# A minibinder against a LysR family transcriptional regulator

The starting design is a 77-residue minibinder that lays its first and third helices against a LysR family transcriptional regulator from Gammaproteobacteria.

Target sequence: MSKLRQMEVFVAVVEAGSFAEAAVQVGMSAVMVGRHIQSLETALNTRLIQRTTRRQSVTGEGRLFYAEAKTALEQIEYAFKRVEASPPTDPAACCA

Starting binder: LSAAIKARLKEVIAAVLARFFLRLMRRQFGAPPSGEPISEEELEEMLKDPEKRKYFEKTKKKTEKMRKELNKEVDEL

Modelled complex:
Amino acid sequence: MSKLRQMEVFVAVVEAGSFAEAAVQVGMSAVMVGRHIQSLETALNTRLIQRTTRRQSVTGEGRLFYAEAKTALEQIEYAFKRVEASPPTDPAACCA
Amino acid sequence: LSAAIKARLKEVIAAVLARFFLRLMRRQFGAPPSGEPISEEELEEMLKDPEKRKYFEKTKKKTEKMRKELNKEVDEL
């Protein structure tokens, strides 16, 4: 699984407030969501989500990474919108 | 995506990870939390402690590896 996808999964967990809700949104099992987040934590050498069997909560480090990950994902999305919306030679001829 | 846009995205990713890394260092070792990246002066002071230096170097290496992986993924967009 790509690191970009793992970042998307983490952002979804933070915004949804639960692994189960995020799992529905990203189209994978809650177990796989947890595994991707664990892989991301290993890659960053820090804990992003509190690892308890009773509940999941975002750590302070997790909130820091969420802000940066969200910025990166938004810039990628914006880059696709710029290509789609205003190619210099491609008329987006929905408006006269 | 054009090569120029991919280069831009790689610059964004590098900045994001560098900023996260420095904010993480401030949180782990720093004075009262401010949300700001750790300054070079604060970083030099904390690196005098061998345990903090070991954590810093390990975390920096892992962050650079993640940056390289993300750059490869951007190339595939």

Along binder helix 1, Leu9, Val12, Val16, Phe20 and Leu24 rest on the target, while Arg19 and Arg23 form salt bridges with target Glu68, and Arg27 with target Glu61. On helix 3, binder Met66 lies among target Lys3, Met7, Leu40 and Leu44, and binder Glu73 hydrogen-bonds to the start of the target's first helix.

Every structure here, and every rise, fall or tie in affinity, is computed rather than measured. Replacements are always in the binder, and each variant is built from and compared with the reference, the best design so far.

## Helix 1 and the polar edges

Is the Gln28→Asn/Glu73→Asp variant predicted to lose or gain affinity relative to the starting design?

Result: Neither, and the reference stays. Both side chains become one carbon shorter. Asn28 loses the hydrogen bond to target Glu61. Asp73 loses the one to target Ser2 but still bonds to the backbone of target Lys3 and Leu4. Binder Tyr55 also releases the backbone of target Asn45. The lost bonds appear dispensable.

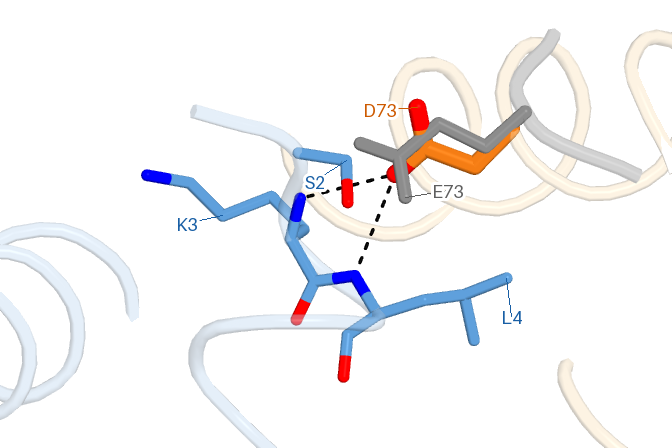
Glu73→Asp beside target Ser2, Lys3 and Leu4, with the old side chain gray, the new one orange and target residues blue. These views use one predicted model apiece and draw its polar contacts as dashes; only those that persist from model to model count as bonds in the text.

Does the Leu9→Glu/Leu24→Ile/Leu77→Met variant gain or lose predicted affinity for the target?

Result: It loses predicted affinity. Glu9 gives up target Gln75 and brings a charge against nonpolar target Ile76 and Ala79, a plausible cost. Ile24 no longer reaches target Thr46, while Met77, at the binder's tail, adds target Ile76. No single replacement can be blamed.

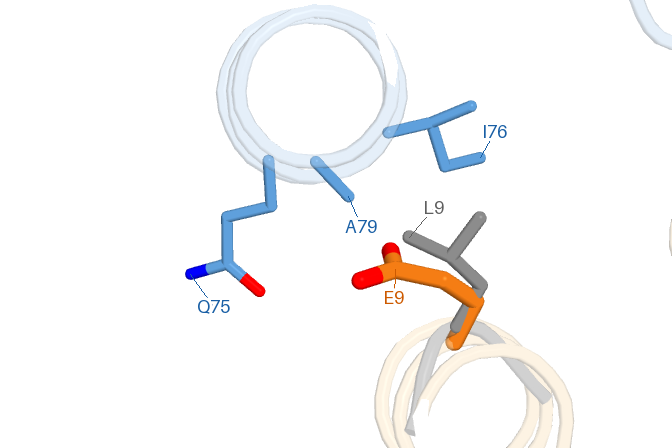
Leu9→Glu with target Gln75, Ile76 and Ala79.

How does Val16→Ala/Phe56→Tyr affect the binder compared with the reference?

Result: It is expected to match the reference. Val16 touches target Glu68, Thr71 and Ala72. The smaller alanine keeps only Glu68, but binder Val12 picks up Ala72, perhaps compensating. Binder position 56 has no lasting target contact with either ring.

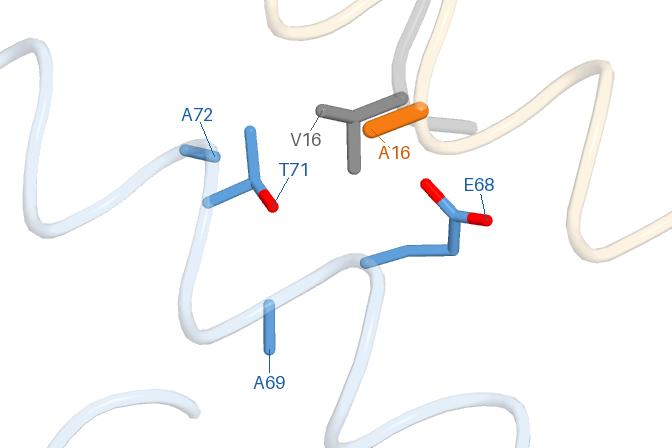
Val16→Ala with target Glu68, Ala69, Thr71 and Ala72.

Would the Leu9→Tyr/Leu24→Glu variant be predicted to lose or gain affinity?

Result: It loses a great deal of predicted affinity, and no reliable bound structure emerges. Tyrosine may be too bulky where Leu9 meets target Gln75, Ile76 and Ala79. Leu24 lies against target Thr46 and Glu61, so a glutamate there could be repelled. Either or both may be responsible.

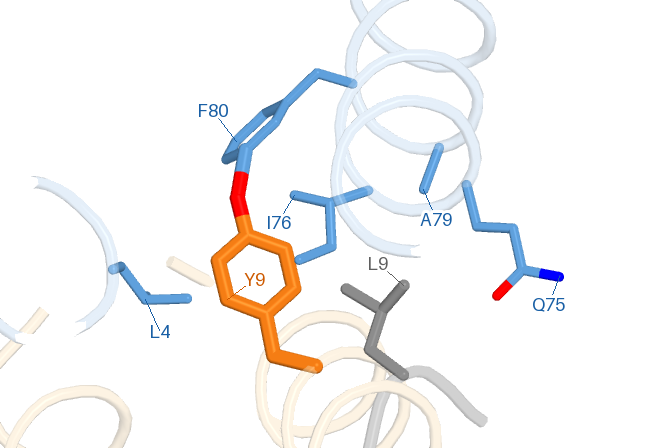
Leu9→Tyr with target Leu4, Gln75, Ile76, Ala79 and Phe80.

Does Arg19→Asp/Arg23→His/Met66→Lys raise or lower the computed affinity?

Result: It lowers it sharply, leaving the binder's placement uncertain. Both arginines that pair with target Glu68 are gone, one replaced by a like charge. Lysine also brings a positive charge to the largely hydrophobic pocket that Met66 occupies, beside target Lys3. Each is a plausible penalty, though their shares are unknown.

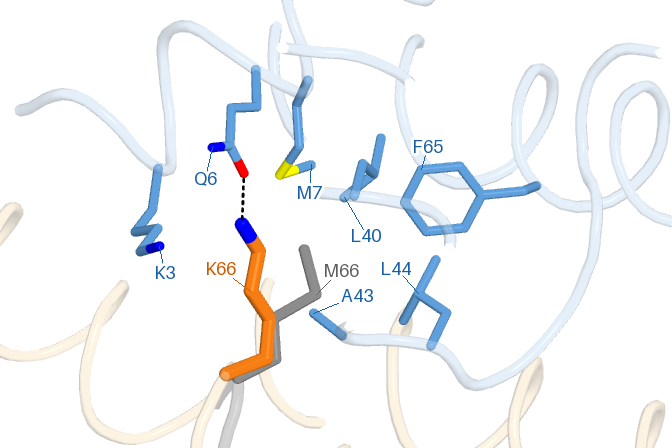
Met66→Lys with target Lys3, Met7, Leu40, Leu44 and Phe65.

How does Leu9→Ile/Arg19→Lys/Phe20→Leu compare with the reference?

Result: It is expected to underperform. Each replacement looks conservative, yet Ile9 loses target Gln75, Lys19 touches target Glu68 without a salt bridge, and Leu20 no longer reaches target Leu44. Keeping charge or hydrophobicity is apparently not enough when shape and reach change in several places.

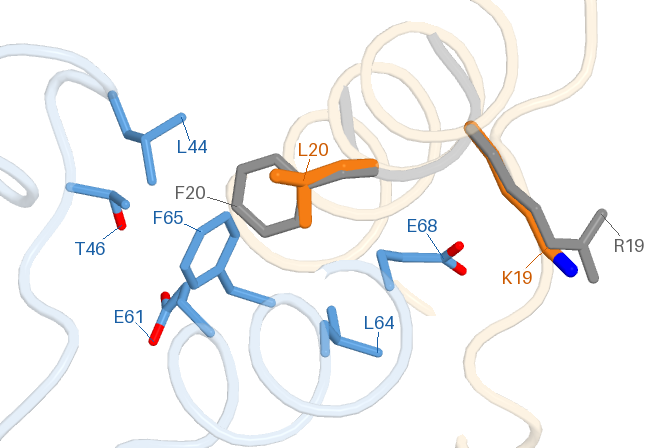
Phe20→Leu and Arg19→Lys with target Leu44, Leu64, Phe65 and Glu68.

Is Gln28→Asn/Phe29→Ala/Phe56→Tyr predicted to lose or gain affinity?

Result: Neither loss nor gain is predicted. The hydrogen bonds from binder position 28 to target Glu61 and from binder Tyr55 to target Asn45 again disappear without evident cost. Binder positions 29 and 56 do not engage the target steadily, before or after.

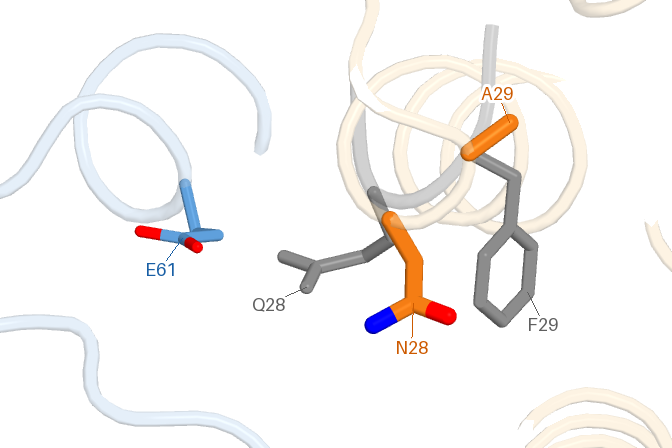
Gln28→Asn and Phe29→Ala near target Glu61.

## Helix 3 and the start of helix 1

Does the Tyr55→Glu/Thr63→Ser/Leu70→Phe variant gain or lose computed affinity?

Result: It loses computed affinity. Glu55 drops the bond to target Asn45, though earlier variants shed that harmlessly. Ser63, like the threonine, only grazes target Ala43. Phe70 keeps target Lys3 and Leu4 but loses Met7, and contacts shift along binder helix 1. The ring may disturb the fit, but the cause is not isolated.

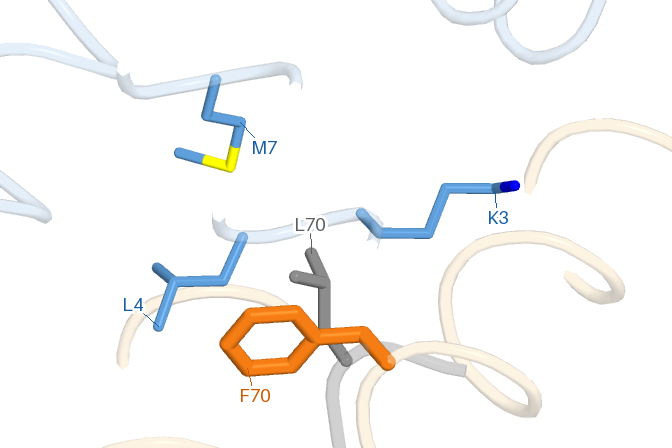
Leu70→Phe with target Lys3, Leu4 and Met7.

What does Ala7→Glu/Val16→Ala/Gln28→Asn do to the binder's standing?

Result: It probably ties with the reference in predicted affinity. Binder position 7 stays out of the interface, Ala16 again keeps only target Glu68, and Asn28 merely brushes target Glu61. This time binder Val12 gains nothing, suggesting that Val16's extra contacts need no compensation.

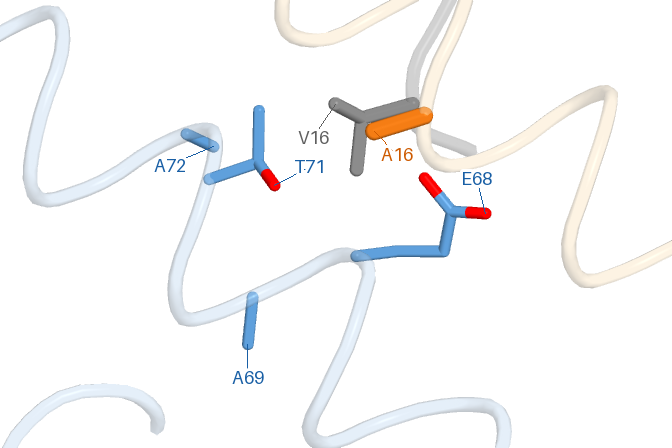
Val16→Ala beside target Glu68, Thr71 and Ala72.

Relative to the reference, is Ile5→Thr/Arg8→Tyr predicted to lose or gain affinity?

Result: It gains predicted affinity and becomes the reference. Arg8 has no stable partner on the target, whereas Tyr8 hydrogen-bonds to target Gln75, whose amide suits a hydroxyl. Ile5 skims target Ala79 and Val83, and Thr5 only Ala79. The new bond is a likely contributor, although the two replacements are not tested apart.

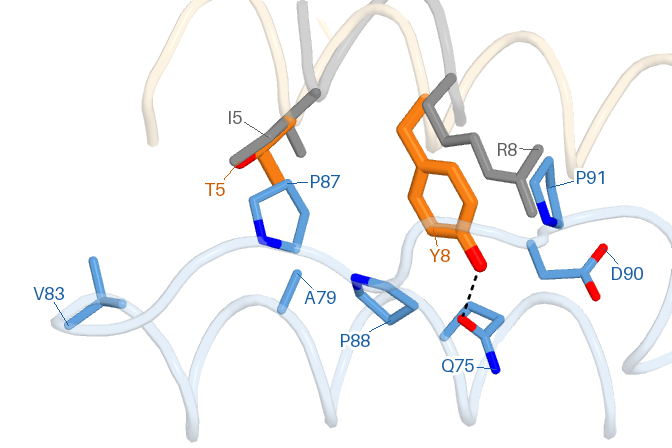
Arg8→Tyr and Ile5→Thr with target Gln75, Ala79 and Val83.

Does Ser39→Thr/Thr63→Ile/Met66→Phe strengthen or weaken modelled binding?

Result: It strengthens modelled binding, and all three replacements are carried forward. Phe66 keeps methionine's contacts with target Lys3, Met7, Leu40 and Leu44 and adds Ala43. Ile63 lightly touches target Leu44 as well as Ala43, while Thr39 sits in a loop without lasting target contact. Fuller nonpolar packing here plausibly explains the joint gain.

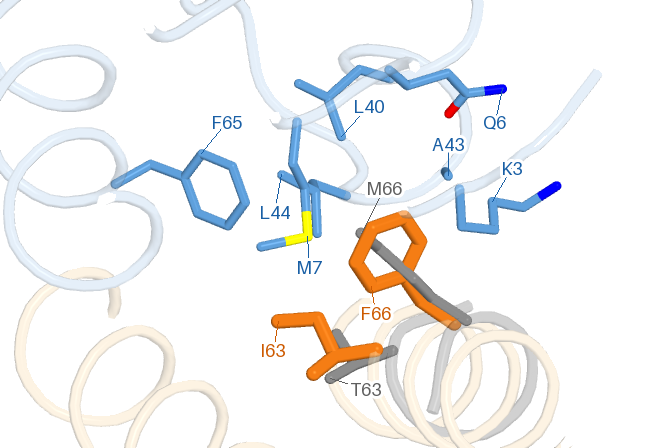
Met66→Phe and Thr63→Ile with target Lys3, Met7, Leu40, Ala43 and Leu44.

How does Phe66→Ala/Glu73→Arg fare against this reference?

Result: It is expected to do far worse, with no dependable model of the complex. Alanine would leave the pocket around target Met7, Leu40 and Leu44 mostly empty. Arginine cannot accept the hydrogen bonds that Glu73 takes from the backbone of target Lys3 and Leu4. Both helix 3 attachments are probably compromised.

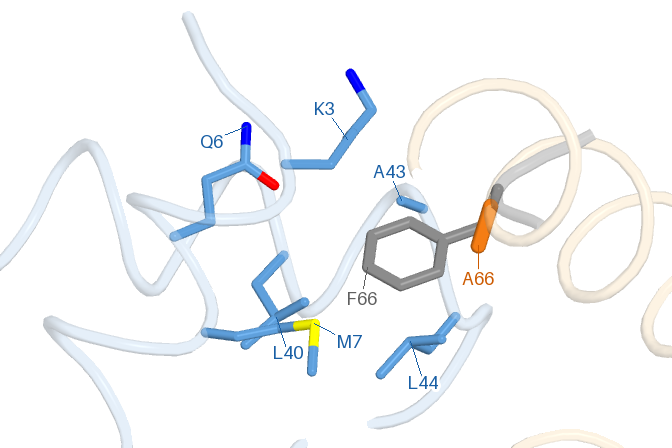
Phe66→Ala, laid onto the earlier design's pose, with target Lys3, Met7, Leu40, Ala43 and Leu44.

Is the Leu1→Arg/Glu73→Leu variant predicted to lose or gain affinity?

Result: It loses predicted affinity. At the binder's N-terminus, arginine gives up leucine's packing against target Ala79 and Phe80 and only grazes target Glu84. Leu73 still touches target Ser2 and Leu4, but its hydrocarbon side chain makes no hydrogen bonds. Both losses could matter.

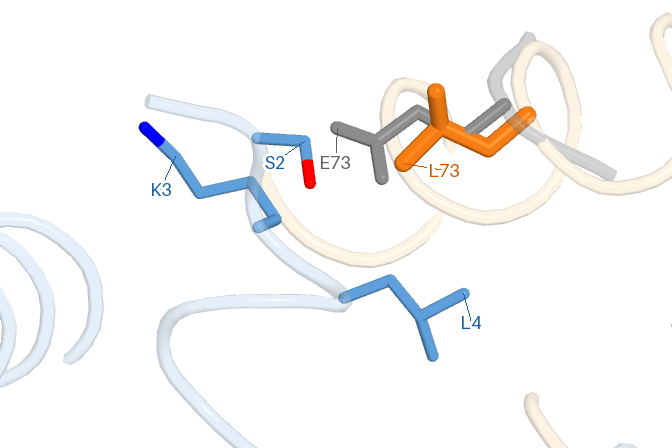
Glu73→Leu with target Ser2, Lys3 and Leu4.

## The loop after helix 1 and the helix 3 contacts

Does Gly35→Asp gain or lose computed affinity for the target?

Result: It gains computed affinity and becomes the reference. Glycine has no steady contact from this loop, while aspartate rests against target Leu64. Its charge might also offset the closeness now seen between binder Arg27 and target Arg63, although it forms no salt bridge. Binder Leu9 loses target Ala79, so the contacts explain the gain only partly.

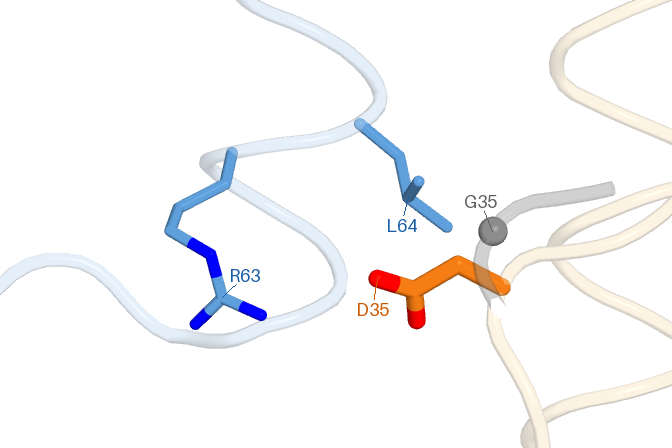
Gly35→Asp with target Arg63 and Leu64.

How does Lys62→Gln affect the binder?

Result: It is expected to match the reference, which keeps lysine. Glutamine preserves both the hydrogen bond to the backbone of target Thr42 and the packing against target Asn45. A long hydrogen-bond donor seems sufficient, with or without charge.

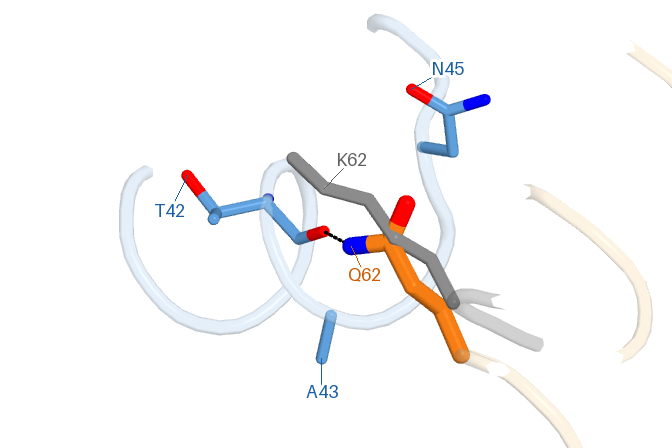
Lys62→Gln with target Thr42, Ala43 and Asn45.

Would Leu70→Ala be predicted to lose or gain affinity?

Result: Neither, so leucine stays. Leu70 lies against target Lys3, Leu4 and Met7, whereas alanine only brushes the first two. That packing apparently adds little, so losing Met7 is unlikely by itself to explain the earlier Phe70 variant's decline.

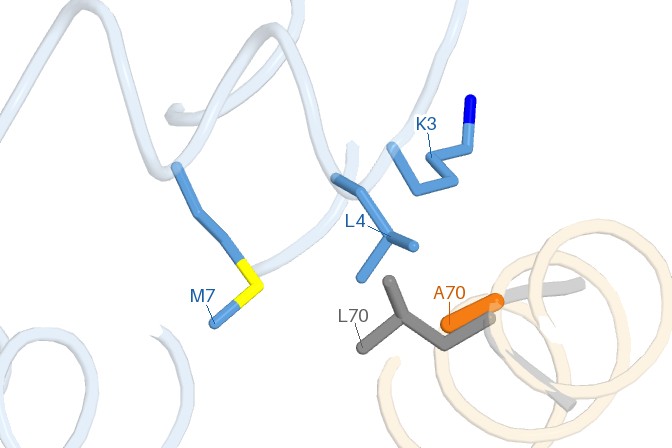
Leu70→Ala with target Lys3, Leu4 and Met7.

Does Glu73→Lys raise or lower predicted affinity?

Result: It lowers predicted affinity, and here position 73 alone is responsible. Lysine touches target Ser2 and Leu4 but loses the hydrogen bonds to Ser2 and the Lys3 and Leu4 backbone. The first turn of a helix exposes backbone NH groups and a partial positive charge, which probably favors an oxygen acceptor over an amine.

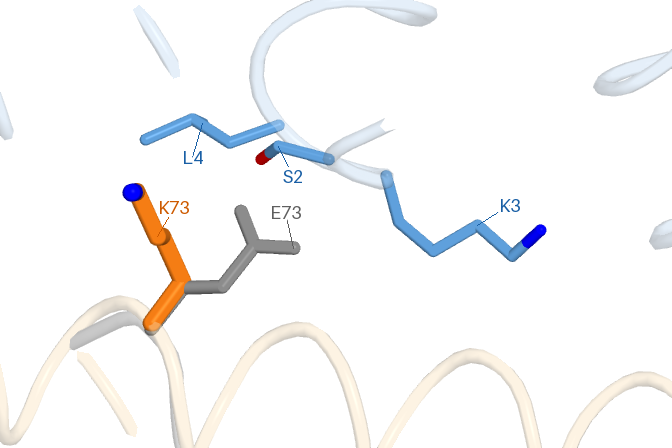
Glu73→Lys with target Ser2, Lys3 and Leu4.

How does Asp35→Glu/Lys62→Ile/Glu73→Asp compare with the reference?

Result: It is expected to underperform, even though Glu35 keeps target Leu64 and gains a salt bridge with target Arg63. Ile62 adds target Leu44 but cannot bond to the backbone of target Thr42, and binder Thr59 loses its bond to target Asn45. Asp73 retains its backbone bonds and was tolerated earlier, which makes Ile62 a suspect, though an unconfirmed one.

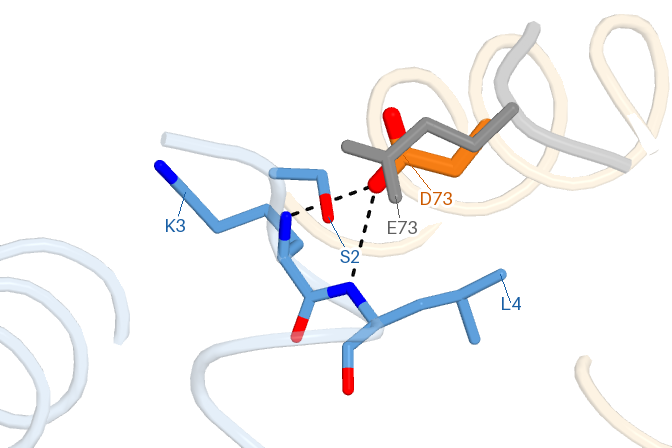
Glu73→Asp beside target Ser2, Lys3 and Leu4.

Is Arg27→Thr/Glu73→Gln predicted to lose or gain affinity?

Result: It loses predicted affinity. The short Thr27 forfeits the salt bridge with target Glu61 and most of arginine's packing on target Gly60, Glu61 and Leu64. Binder Asp35 also leaves target Leu64. Gln73 keeps all of glutamate's contacts, which points toward position 27, although the missing charge at 73 may contribute.

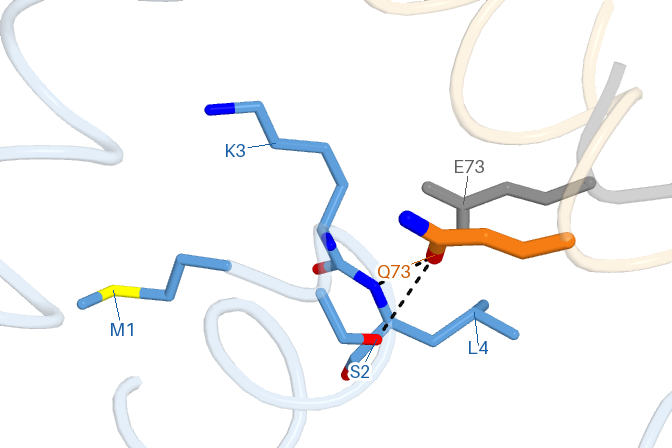
Glu73→Gln with target Met1, Ser2, Lys3 and Leu4.

## The whole interface

The best design carries Ile5→Thr/Arg8→Tyr/Gly35→Asp/Ser39→Thr/Thr63→Ile/Met66→Phe. It is predicted to bind far better than the starting design, with a confidently modelled interface.

Final binder: LSAATKAYLKEVIAAVLARFFLRLMRRQFGAPPSDEPITEEELEEMLKDPEKRKYFEKTKKKIEKFRKELNKEVDEL

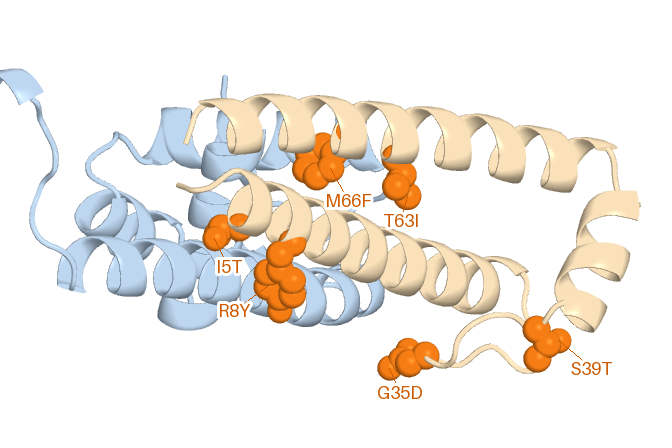
The final complex, with the target pale blue, the binder pale orange and side chains that differ from the start as orange spheres.

On binder helix 3, the predictions favor a large hydrophobic residue at 66, with Phe66 and Ile63 together covering the pocket around target Met7, Leu40 and Leu44. Position 73 appears to need a hydrogen-bond acceptor, such as glutamate, for the target's exposed helix start. Position 62 suits a long donor, lysine or glutamine, for the backbone of target Thr42.

On helix 1, they favor keeping Leu9, Phe20 and Leu24 for packing and Arg19, Arg23 and Arg27 opposite target Glu68 and Glu61, though this evidence comes from combined replacements. They also favor Tyr8, introduced with Thr5, bonding to target Gln75, and Asp35 in the loop against target Leu64. Binder positions 16, 28 and 70 tolerate smaller side chains.

The clearest thing to avoid is a positive charge at binder position 73. The combined variants also argue against charge or a tiny side chain at 66, acids facing the target's glutamates, a short residue at 27, and charge or extra bulk at 9.